A tyrosine near the end of a helix marked the middle of this site, with exposed hydrophobic side chains and lysines around it and a beta strand alongside. The target was a DUF167 domain-containing protein from Candidatus Pacearchaeota, and the binder was an antibody Fv. All structures and binding effects here were computed rather than measured.

Target: MKSDVVVKVKPGSIKRSIEHFGENRYLIKTDSINNDEINKDVLFMLSKYMGVPTTKLEFKSGISSNDKILQII

Starting design: VH: QVQLVQSGAEVKKPGASVKVSCKASGYTSTGLPLSWVRQAPGQGIEWMGWILPNFGFTNYAQKVQGRVTMTTDRSTSTAYMDLRSLRSDDTAVYYCARPRIIDDSIIDIEEYELVWGQGTTVTVSS VL: DVVMTQSPLSLPVTLGQPASISCRSSQSDPDFDLSDFLNWFQQRPGQSPRRLIYKASNRASGVPDRFSGSGSGTDFTLKISRVEAEDVGFYYCMQYLEMPQTFGGGTKVEIK

In silico complex, binder last:
């Protein structure tokens, strides 16, 4: 399904950034180390990159992991 | 570094269609949205919609819903905006825009910037 | 969508005098400061918009220091301390805190 978004997170990074690796894979660097703040940053940065509201992005798996899958609803 | 080059000016009659192209030179990331806006003479910018090519999504402004189709061609790195059933109030300069990228596929969240095409003048007159 | 309201829509100004443009957002965010996601653009006649100010108050590269931005919360201001002939054109605020990004209606600056 083309709505899946695959994310790898690097917490504790100096600067926030998002990088696209072709198709549906992203690397997200966040300065947060708190799991709830990391998940907010993931939604935020995907929203900025993809141009969709955060309410259209839903975690499919990996809420407590650095390897996450989201979907566009 | 990345430039968006649009097709040339068009003069159309009411009821006709126009298809404006927007070709990206340099990087061809398909994970970024491409937006279309327009600016009528003497007026501000009006958002028309966007396309997210990698996921097959489009979103159109209500004012043009049903008359506009936005597509992309990955082999030529070109986006298209097709506006049908033209009216005189569609007379405008049409722009494509997308987020500026660094190092092939990174956007700077802190200094977010748009890269704009040069504009395509569409004149609709009898 | 977030609505950005600019005023005035038309700003005739005498050469060498100051100009001030306001921009107000319809909403704020409890977790993020809108000023970190507010840009100002200049659009000269016949040209594409160019960024003047980012993060509400930081001048972009190559922008003269007669341009300044300020504001917080939902209210923001762009000032030109002494208007020059090349400053004629449209000015827009833009927010990108809540996607899709949205623009103010624009302010037309002209010499009277």
């Amino acid at each position: 399904m083309k709505s899946d978004v695959v994310v790898k997170v690097k917490p504790g990074s100096i600067k926030r950034s998002i990088e696209h690796f072709g198709e549906n894979r992203y690397l997200i660097k966040t300065d947060s180390i708190n799991n709830d703040e990391i998940n907010k940053d993931v939604l935020f940065m995907l929203s900025k990159y993809m141009g969709v509201p955060t309410t259209k992005l839903e975690f499919k798996s990996g809420i407590s992991s650095n390897d996450k899958i989201l979907q566009i609803i | 570094q990345v430039q968006l080059v649009q097709s040339g000016a068009e003069v159309k009659k009411p009821g006709a269609s126009v298809k404006v192209s927007c070709k990206a030179s340099g990087y061809t990331s398909t994970g970024l949205p491409l937006s279309w806006v327009r600016q009528a003479p003497g007026q501000g910018i009006e958002w028309m919609g966007w396309i997210l090519p990698n996921f097959g999504f489009t979103n159109y402004a209500q004012k043009v819903q049903g008359r506009v189709t936005m597509t992309t061609d990955r082999s030529t790195s070109t986006a298209y905006m097709d506006l049908r059933s033209l009216r005189s109030d569609d007379t405008a300069v049409y722009y494509c825009a997308r987020p500026r990228i660094i190092d092939d596929s990174i956007i700077d969240i802190e200094e977010y910037e748009l890269v704009w095409g040069q504009g395509t003048t569409v004149t609709v007159s009898s | 969508d977030v609505v950005m309201t600019q005023s005035p829509l038309s700003l005739p100004v005498t050469l060498g005098q100051p100009a001030s443009i306001s921009c107000r957002s319809s909403q704020s965010d409890p977790d993020f400061d809108l000023s970190d996601f507010l840009n100002w653009f200049q659009q000269r006649p016949g040209q594409s918009p160019r960024r003047l100010i980012y993060k509400a108050s930081n001048r972009a590269s190559g922008v003269p220091d007669r341009f300044s931005g300020s504001g917080s919360g939902t209210d923001f201001t762009l000032k030109i301390s002494r208007v020059e002939a090349e400053d004629v054109g449209f000015y827009y605020c833009m927010q990108y805190l809540e996607m899709p990004q949205t623009f103010g209606g624009g302010t037309k600056v002209e010499i009277k």

H: and L: mark the antibody's heavy and light chains, and target residues have no prefix. Numbering runs sequentially along each chain rather than following an antibody scheme.

## Design 1: H:Leu32 and H:Phe55

Mutating H:leucine 32 to glycine and H:phenylalanine 55 to tyrosine was predicted to destabilize the starting complex. H:Leu32 had rested on Tyr49, and H:Phe55 on a patch including Val5, Met50 and Ile72. Removing a side chain and adding a hydroxyl near hydrophobic surface could both be costly, but the variant could not be placed reliably.

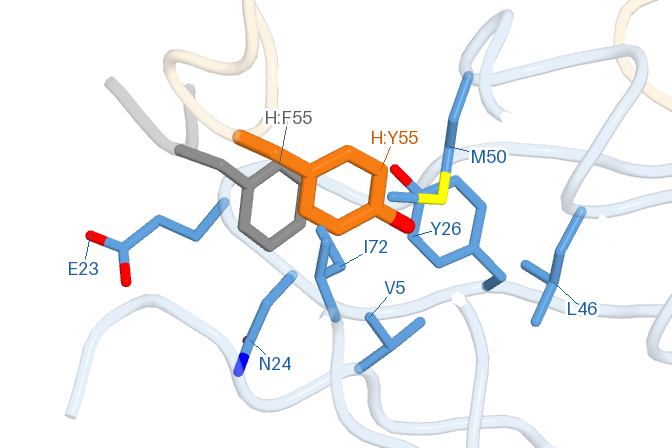
H:phenylalanine 55 to tyrosine, overlaid on the earlier pose near Val5, Met50 and Ile72, with the old side chain gray, the new one orange and target residues blue. The close-ups each come from a single predicted structure, whose polar contacts are dashed; the text follows the consensus of the predictions, so the two can differ.

## Design 2: H3's neighbor, CDR-L3

With L:tyrosine 96 to lysine and L:glutamate 98 to serine, the antibody was expected to be a weaker binder than the start. L:Tyr96 had lain against Lys48, while L:Glu98 only grazed Pro53. No dependable pose emerged, so repulsion between the lysines is only a plausible explanation.

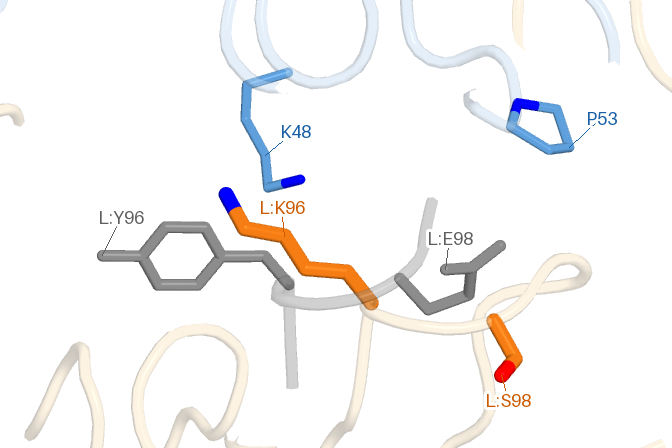
L:tyrosine 96 to lysine and L:glutamate 98 to serine, overlaid on the earlier pose beside Lys48 and Pro53.

## Design 3: H:Gly31, H:Phe55 and H:Tyr112

Combining H:glycine 31 to serine, H:phenylalanine 55 to leucine and H:tyrosine 112 to arginine was predicted to destabilize the complex. H:Gly31 had brushed Tyr49, and H:Tyr112 had brushed Lys48. Leucine might cover the Met50 patch less fully, and arginine might repel Lys48, though the new contacts were uncertain.

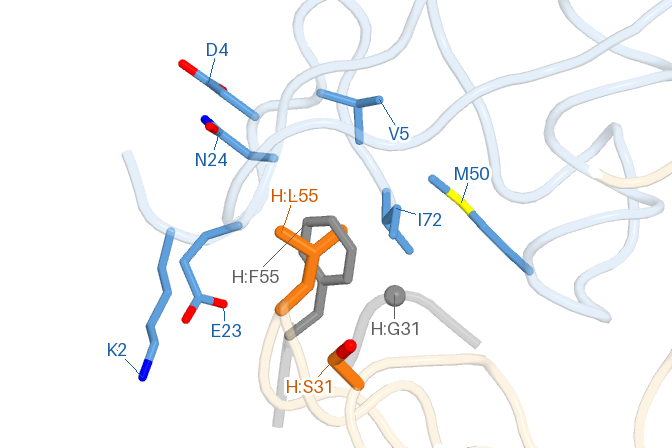
H:phenylalanine 55 to leucine and H:glycine 31 to serine, with Val5, Met50 and Ile72.

## Design 4: H:Leu52 and H:Asp108

H:leucine 52 to histidine plus H:aspartate 108 to leucine was expected to give a weaker binder. H:Leu52 had contacted Met50, whereas H:Asp108 had no consistent partner. A rigid, polar ring may fit poorly beside Met50, but no trustworthy pose was available to check this.

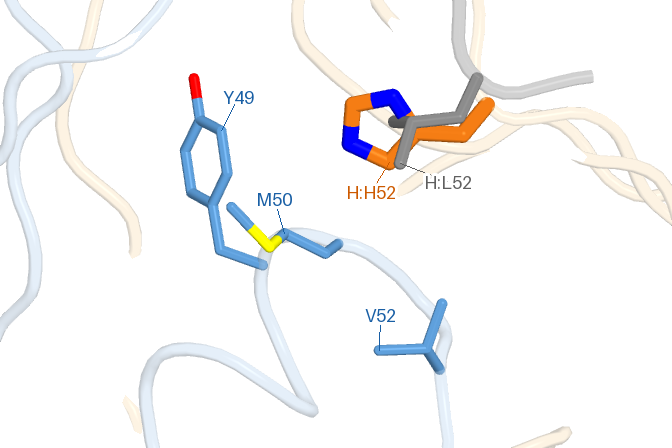
H:leucine 52 to histidine near Tyr49, Met50 and Val52.

## Design 5: H:Trp50 and H:Asn54

In CDR-H2, H:tryptophan 50 to lysine and H:asparagine 54 to valine were together predicted to destabilize the complex. The tryptophan had leaned on Val52, and the asparagine had hydrogen-bonded to the Glu23 backbone. The new arrangement was unresolved, but lysine lacks a broad aromatic face and valine's side chain cannot hydrogen-bond.

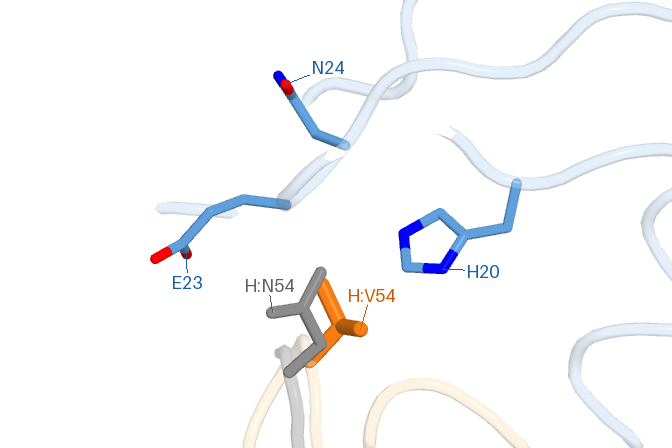
H:asparagine 54 to valine beside His20, Glu23 and Asn24.

## Design 6: L:Phe32 and L:Met99

The design carrying L:phenylalanine 32 to asparagine and L:methionine 99 to leucine was expected to be a weaker binder. L:Phe32 had met Phe44, and L:Met99 had stretched along Ser47, Lys48, Gly51 and Val52. Lost aromatic contact or leucine's branching might be responsible, though the variant had no reliable placement.

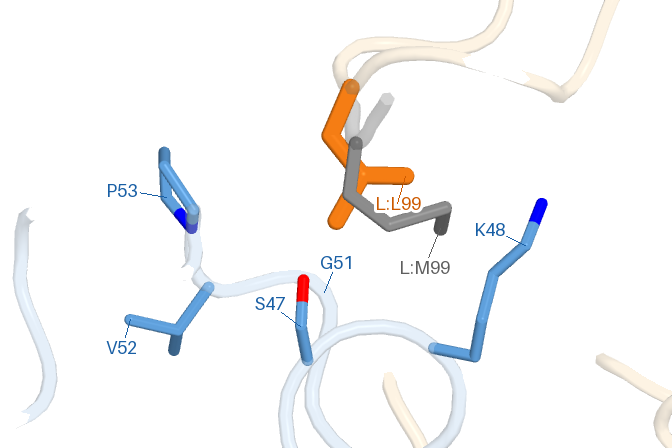
L:methionine 99 to leucine among Ser47, Lys48, Gly51 and Val52.

## Design 7: H:Leu32 and H:Phe55 revisited

Changing H:leucine 32 to glutamine and H:phenylalanine 55 to aspartate was predicted to destabilize the complex. Both mutations put polar groups where hydrophobic ones had covered Tyr49 and the Met50 patch. The pose was doubtful, but burying aspartate's charge would probably be expensive.

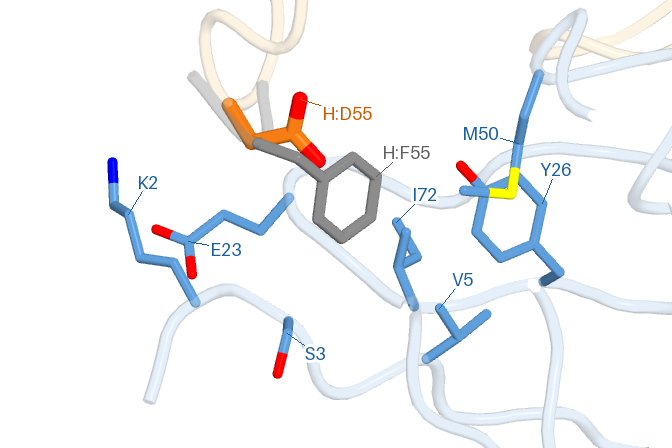
H:phenylalanine 55 to aspartate, overlaid on the earlier pose near Val5, Met50 and Ile72.

## Design 8: H:Leu52, L:Phe32 and L:Met99

After H:leucine 52 to phenylalanine, L:phenylalanine 32 to lysine and L:methionine 99 to tyrosine, a weaker binder was expected, leaving the start as the best design so far. Larger rings might crowd the surface around Met50 and Gly51, while lysine gave up the ring that had met Phe44. No credible pose distinguished these possibilities.

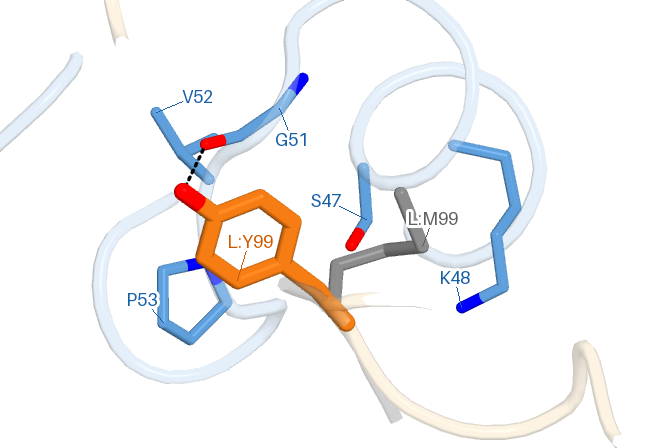
L:methionine 99 to tyrosine near Lys48, Gly51 and Val52.

## Design 9: H:Ile107, H:Glu110 and L:Phe37

H:isoleucine 107 to leucine, H:glutamate 110 to aspartate and L:phenylalanine 37 to tyrosine were jointly predicted to stabilize the complex, and all were carried forward. H:Leu107 kept the Tyr49 contact, reached Ile18 and Lys48, and formed a backbone hydrogen bond with Ile18. H:Asp110 preserved the Arg16 salt bridge, while L:Tyr37 stayed on Phe44 and added a hydrogen bond to Arg16.

H:Ser105 traded some interactions with His20 and Tyr49 for a hydrogen bond to Glu19. Closer strand pairing and fuller engagement of Arg16 may both have helped.

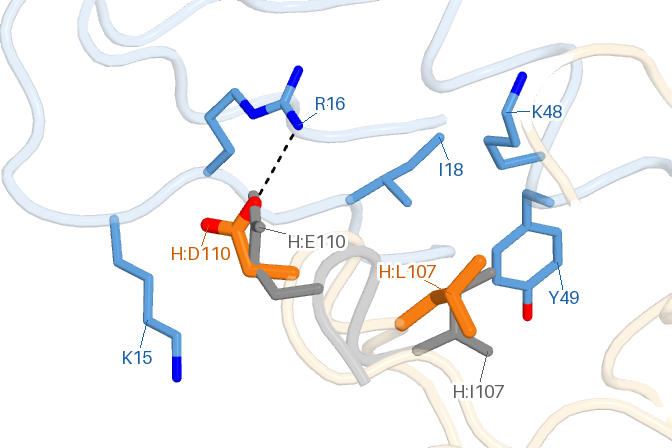
H:isoleucine 107 to leucine and H:glutamate 110 to aspartate, with Arg16, Ile18, Lys48 and Tyr49.

## Design 10: H:Ile101 and L:Gln101

Adding H:isoleucine 101 to leucine and L:glutamine 101 to glutamate was expected to make a much stronger binder than design 9, and both were kept. Neither original residue had touched the target consistently. H:Leu101 now reached Tyr49, perhaps because leucine branches farther from the backbone, while L:Glu101 brought a complementary charge just within reach of Lys48.

Elsewhere, H:Ile109 paired with the Arg16 backbone and H:Ser105 regained its bond to Tyr49, although H:Thr30 and H:Pro33 lost contacts. The gain could not be assigned to either mutation alone.

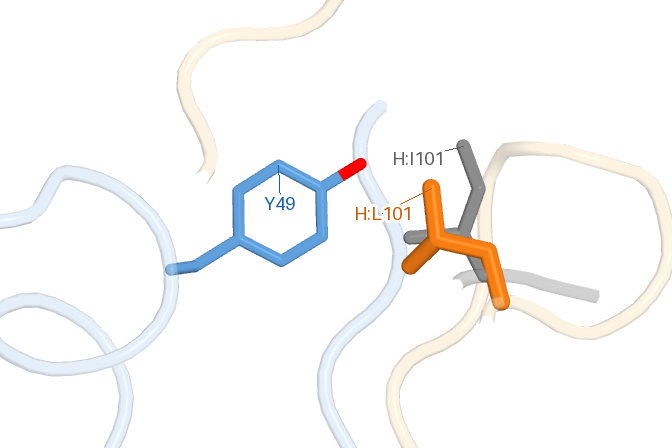
H:isoleucine 101 to leucine beside Tyr49.

## Design 11: H:Ser105 and H:Asp108

H:serine 105 to histidine with H:aspartate 108 to methionine was predicted to leave stability essentially unchanged, so design 10 remained the best design so far. Histidine retained the backbone bonds and added packing and a hydrogen bond with Glu19. Methionine exchanged a Lys15 salt bridge for contact with Lys15 and Ser17. Gains and losses may have canceled.

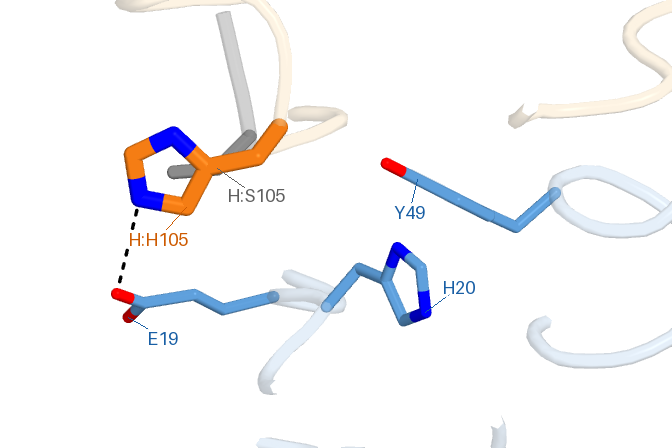
H:serine 105 to histidine with Glu19, His20 and Tyr49.

## Design 12: H:Leu32, H:Ile109 and H:Asp110

Together, H:leucine 32 to glycine, H:isoleucine 109 to phenylalanine and H:aspartate 110 to glutamate were predicted to destabilize the complex greatly relative to design 10. Glycine replaced packing against Tyr49 with a backbone hydrogen bond, and H:Ser105 lost its bond to that tyrosine.

However, H:Phe109 still covered Phe44 and Met45, H:Glu110 kept the Arg16 salt bridge, and the light chain gained contacts. Uncovering Tyr49 may have mattered, but the contacts did not explain so large a drop.

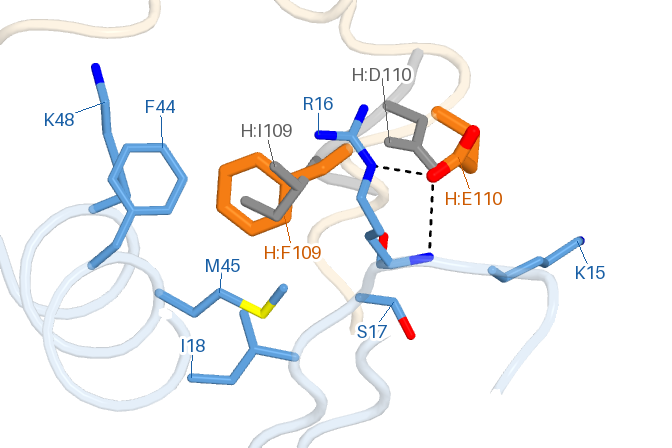
H:isoleucine 109 to phenylalanine and H:aspartate 110 to glutamate near Arg16, Phe44, Met45 and Lys48.

## Design 13: H:Leu52 and H:Ile106

With H:leucine 52 to serine and H:isoleucine 106 to threonine, the antibody was expected to be a stronger binder than design 10, and it became the best design so far. H:Ser52 replaced hydrophobic contact on Met50 with hydrogen bonds to the Met50 and Gly51 backbone. H:Thr106 stayed against Glu19, H:Phe57 reached Lys56, and L:Glu101 formed a salt bridge with Lys48.

Helix ends often expose unpaired backbone groups. A small hydroxyl may suit these better than the histidine or phenylalanine tried earlier, although none was tested alone.

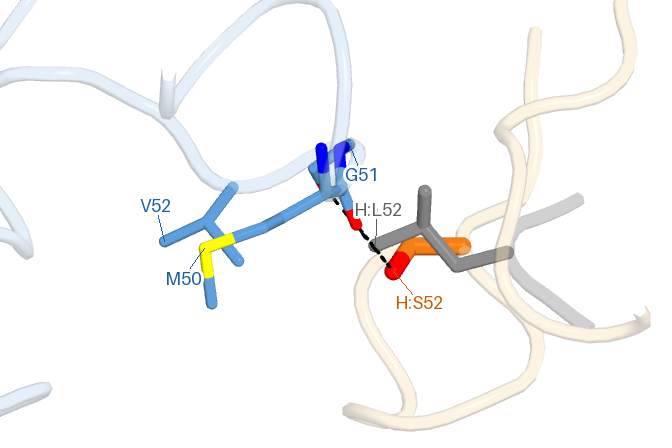
H:leucine 52 to serine beside Met50, Gly51 and Val52.

## Design 14: H:Thr106, H:Ile109 and L:Tyr96

From H:threonine 106 to serine, H:isoleucine 109 to glutamate and L:tyrosine 96 to phenylalanine, a far weaker binder than design 13 was expected. H:Glu109 held on to Arg16 but lost Phe44 and Met45, suggesting that a charge suited this hydrophobic spot poorly. H:Ser106 only skimmed Glu19, while L:Phe96 kept its backbone bond to Lys48. H:Leu101 also lost Tyr49, and H:Glu111 its Lys15 salt bridge.

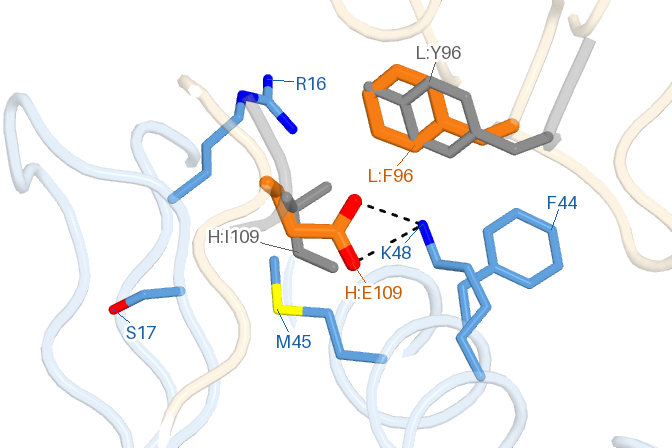
H:isoleucine 109 to glutamate and L:tyrosine 96 to phenylalanine, with Arg16, Phe44, Met45 and Lys48.

## Design 15: H:Asp110, L:Asp31 and L:Tyr96

Mutating H:aspartate 110 to serine, L:aspartate 31 to leucine and L:tyrosine 96 to arginine was predicted to destabilize the design 13 complex severely. H:Ser110 still hydrogen-bonded to Arg16, and L:Arg96 kept the backbone bond to Lys48, but L:Leu31 forfeited the Lys40 salt bridge. H:Leu101 lost Tyr49, and H:Glu111 its bridge to Lys15. Removing acids and adding arginine probably worked against this basic surface.

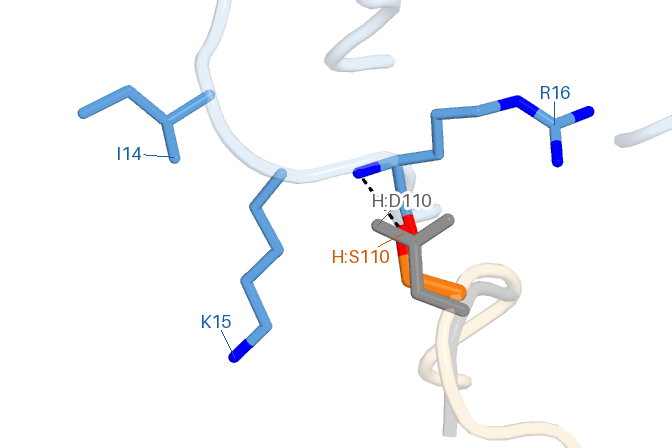
H:aspartate 110 to serine beside Ile14, Lys15 and Arg16.

## What the predictions favored

Design 13 was the overall best and was expected to be a much stronger binder than the start. It combined the mutations from designs 9, 10 and 13.

Final design: VH: QVQLVQSGAEVKKPGASVKVSCKASGYTSTGLPLSWVRQAPGQGIEWMGWISPNFGFTNYAQKVQGRVTMTTDRSTSTAYMDLRSLRSDDTAVYYCARPRLIDDSTLDIDEYELVWGQGTTVTVSS VL: DVVMTQSPLSLPVTLGQPASISCRSSQSDPDFDLSDYLNWFQQRPGQSPRRLIYKASNRASGVPDRFSGSGSGTDFTLKISRVEAEDVGFYYCMQYLEMPETFGGGTKVEIK

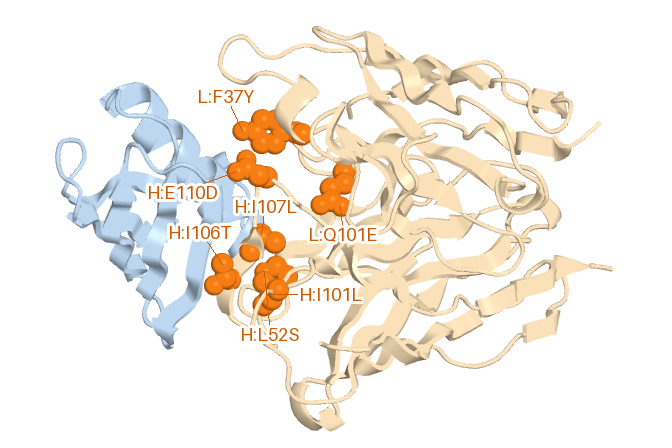
The whole final complex, with the target pale blue, the binder pale orange and side chains that differ from the start as orange spheres.

The predictions favored a CDR-H3 that paired with the target's strand, using the backbones of H:Ser105, H:Leu107 and H:Ile109 to meet His20, Ile18 and Arg16. Aliphatic side chains covered the helix, with H:Leu32, H:Leu101 and H:Leu107 on Tyr49 and H:Ile109 on Phe44 and Met45. Around the helix end, the favored combination was aromatic H:Trp50, H:Phe55 and H:Phe57 with a small hydrogen-bonding H:Ser52.

The basic rim was best matched by acids: H:Asp108 and H:Glu111 for Lys15, L:Asp31 for Lys40, L:Glu101 for Lys48, and H:Asp110, assisted by L:Tyr37, for Arg16. Since mutations always came in groups, individual preferences remain inferences. Within that limit, the predictions argued against stripping hydrophobic cover from Tyr49, putting charges on the Phe44 or Met50 patches, placing rings at H:52, and adding positive charge near Lys48.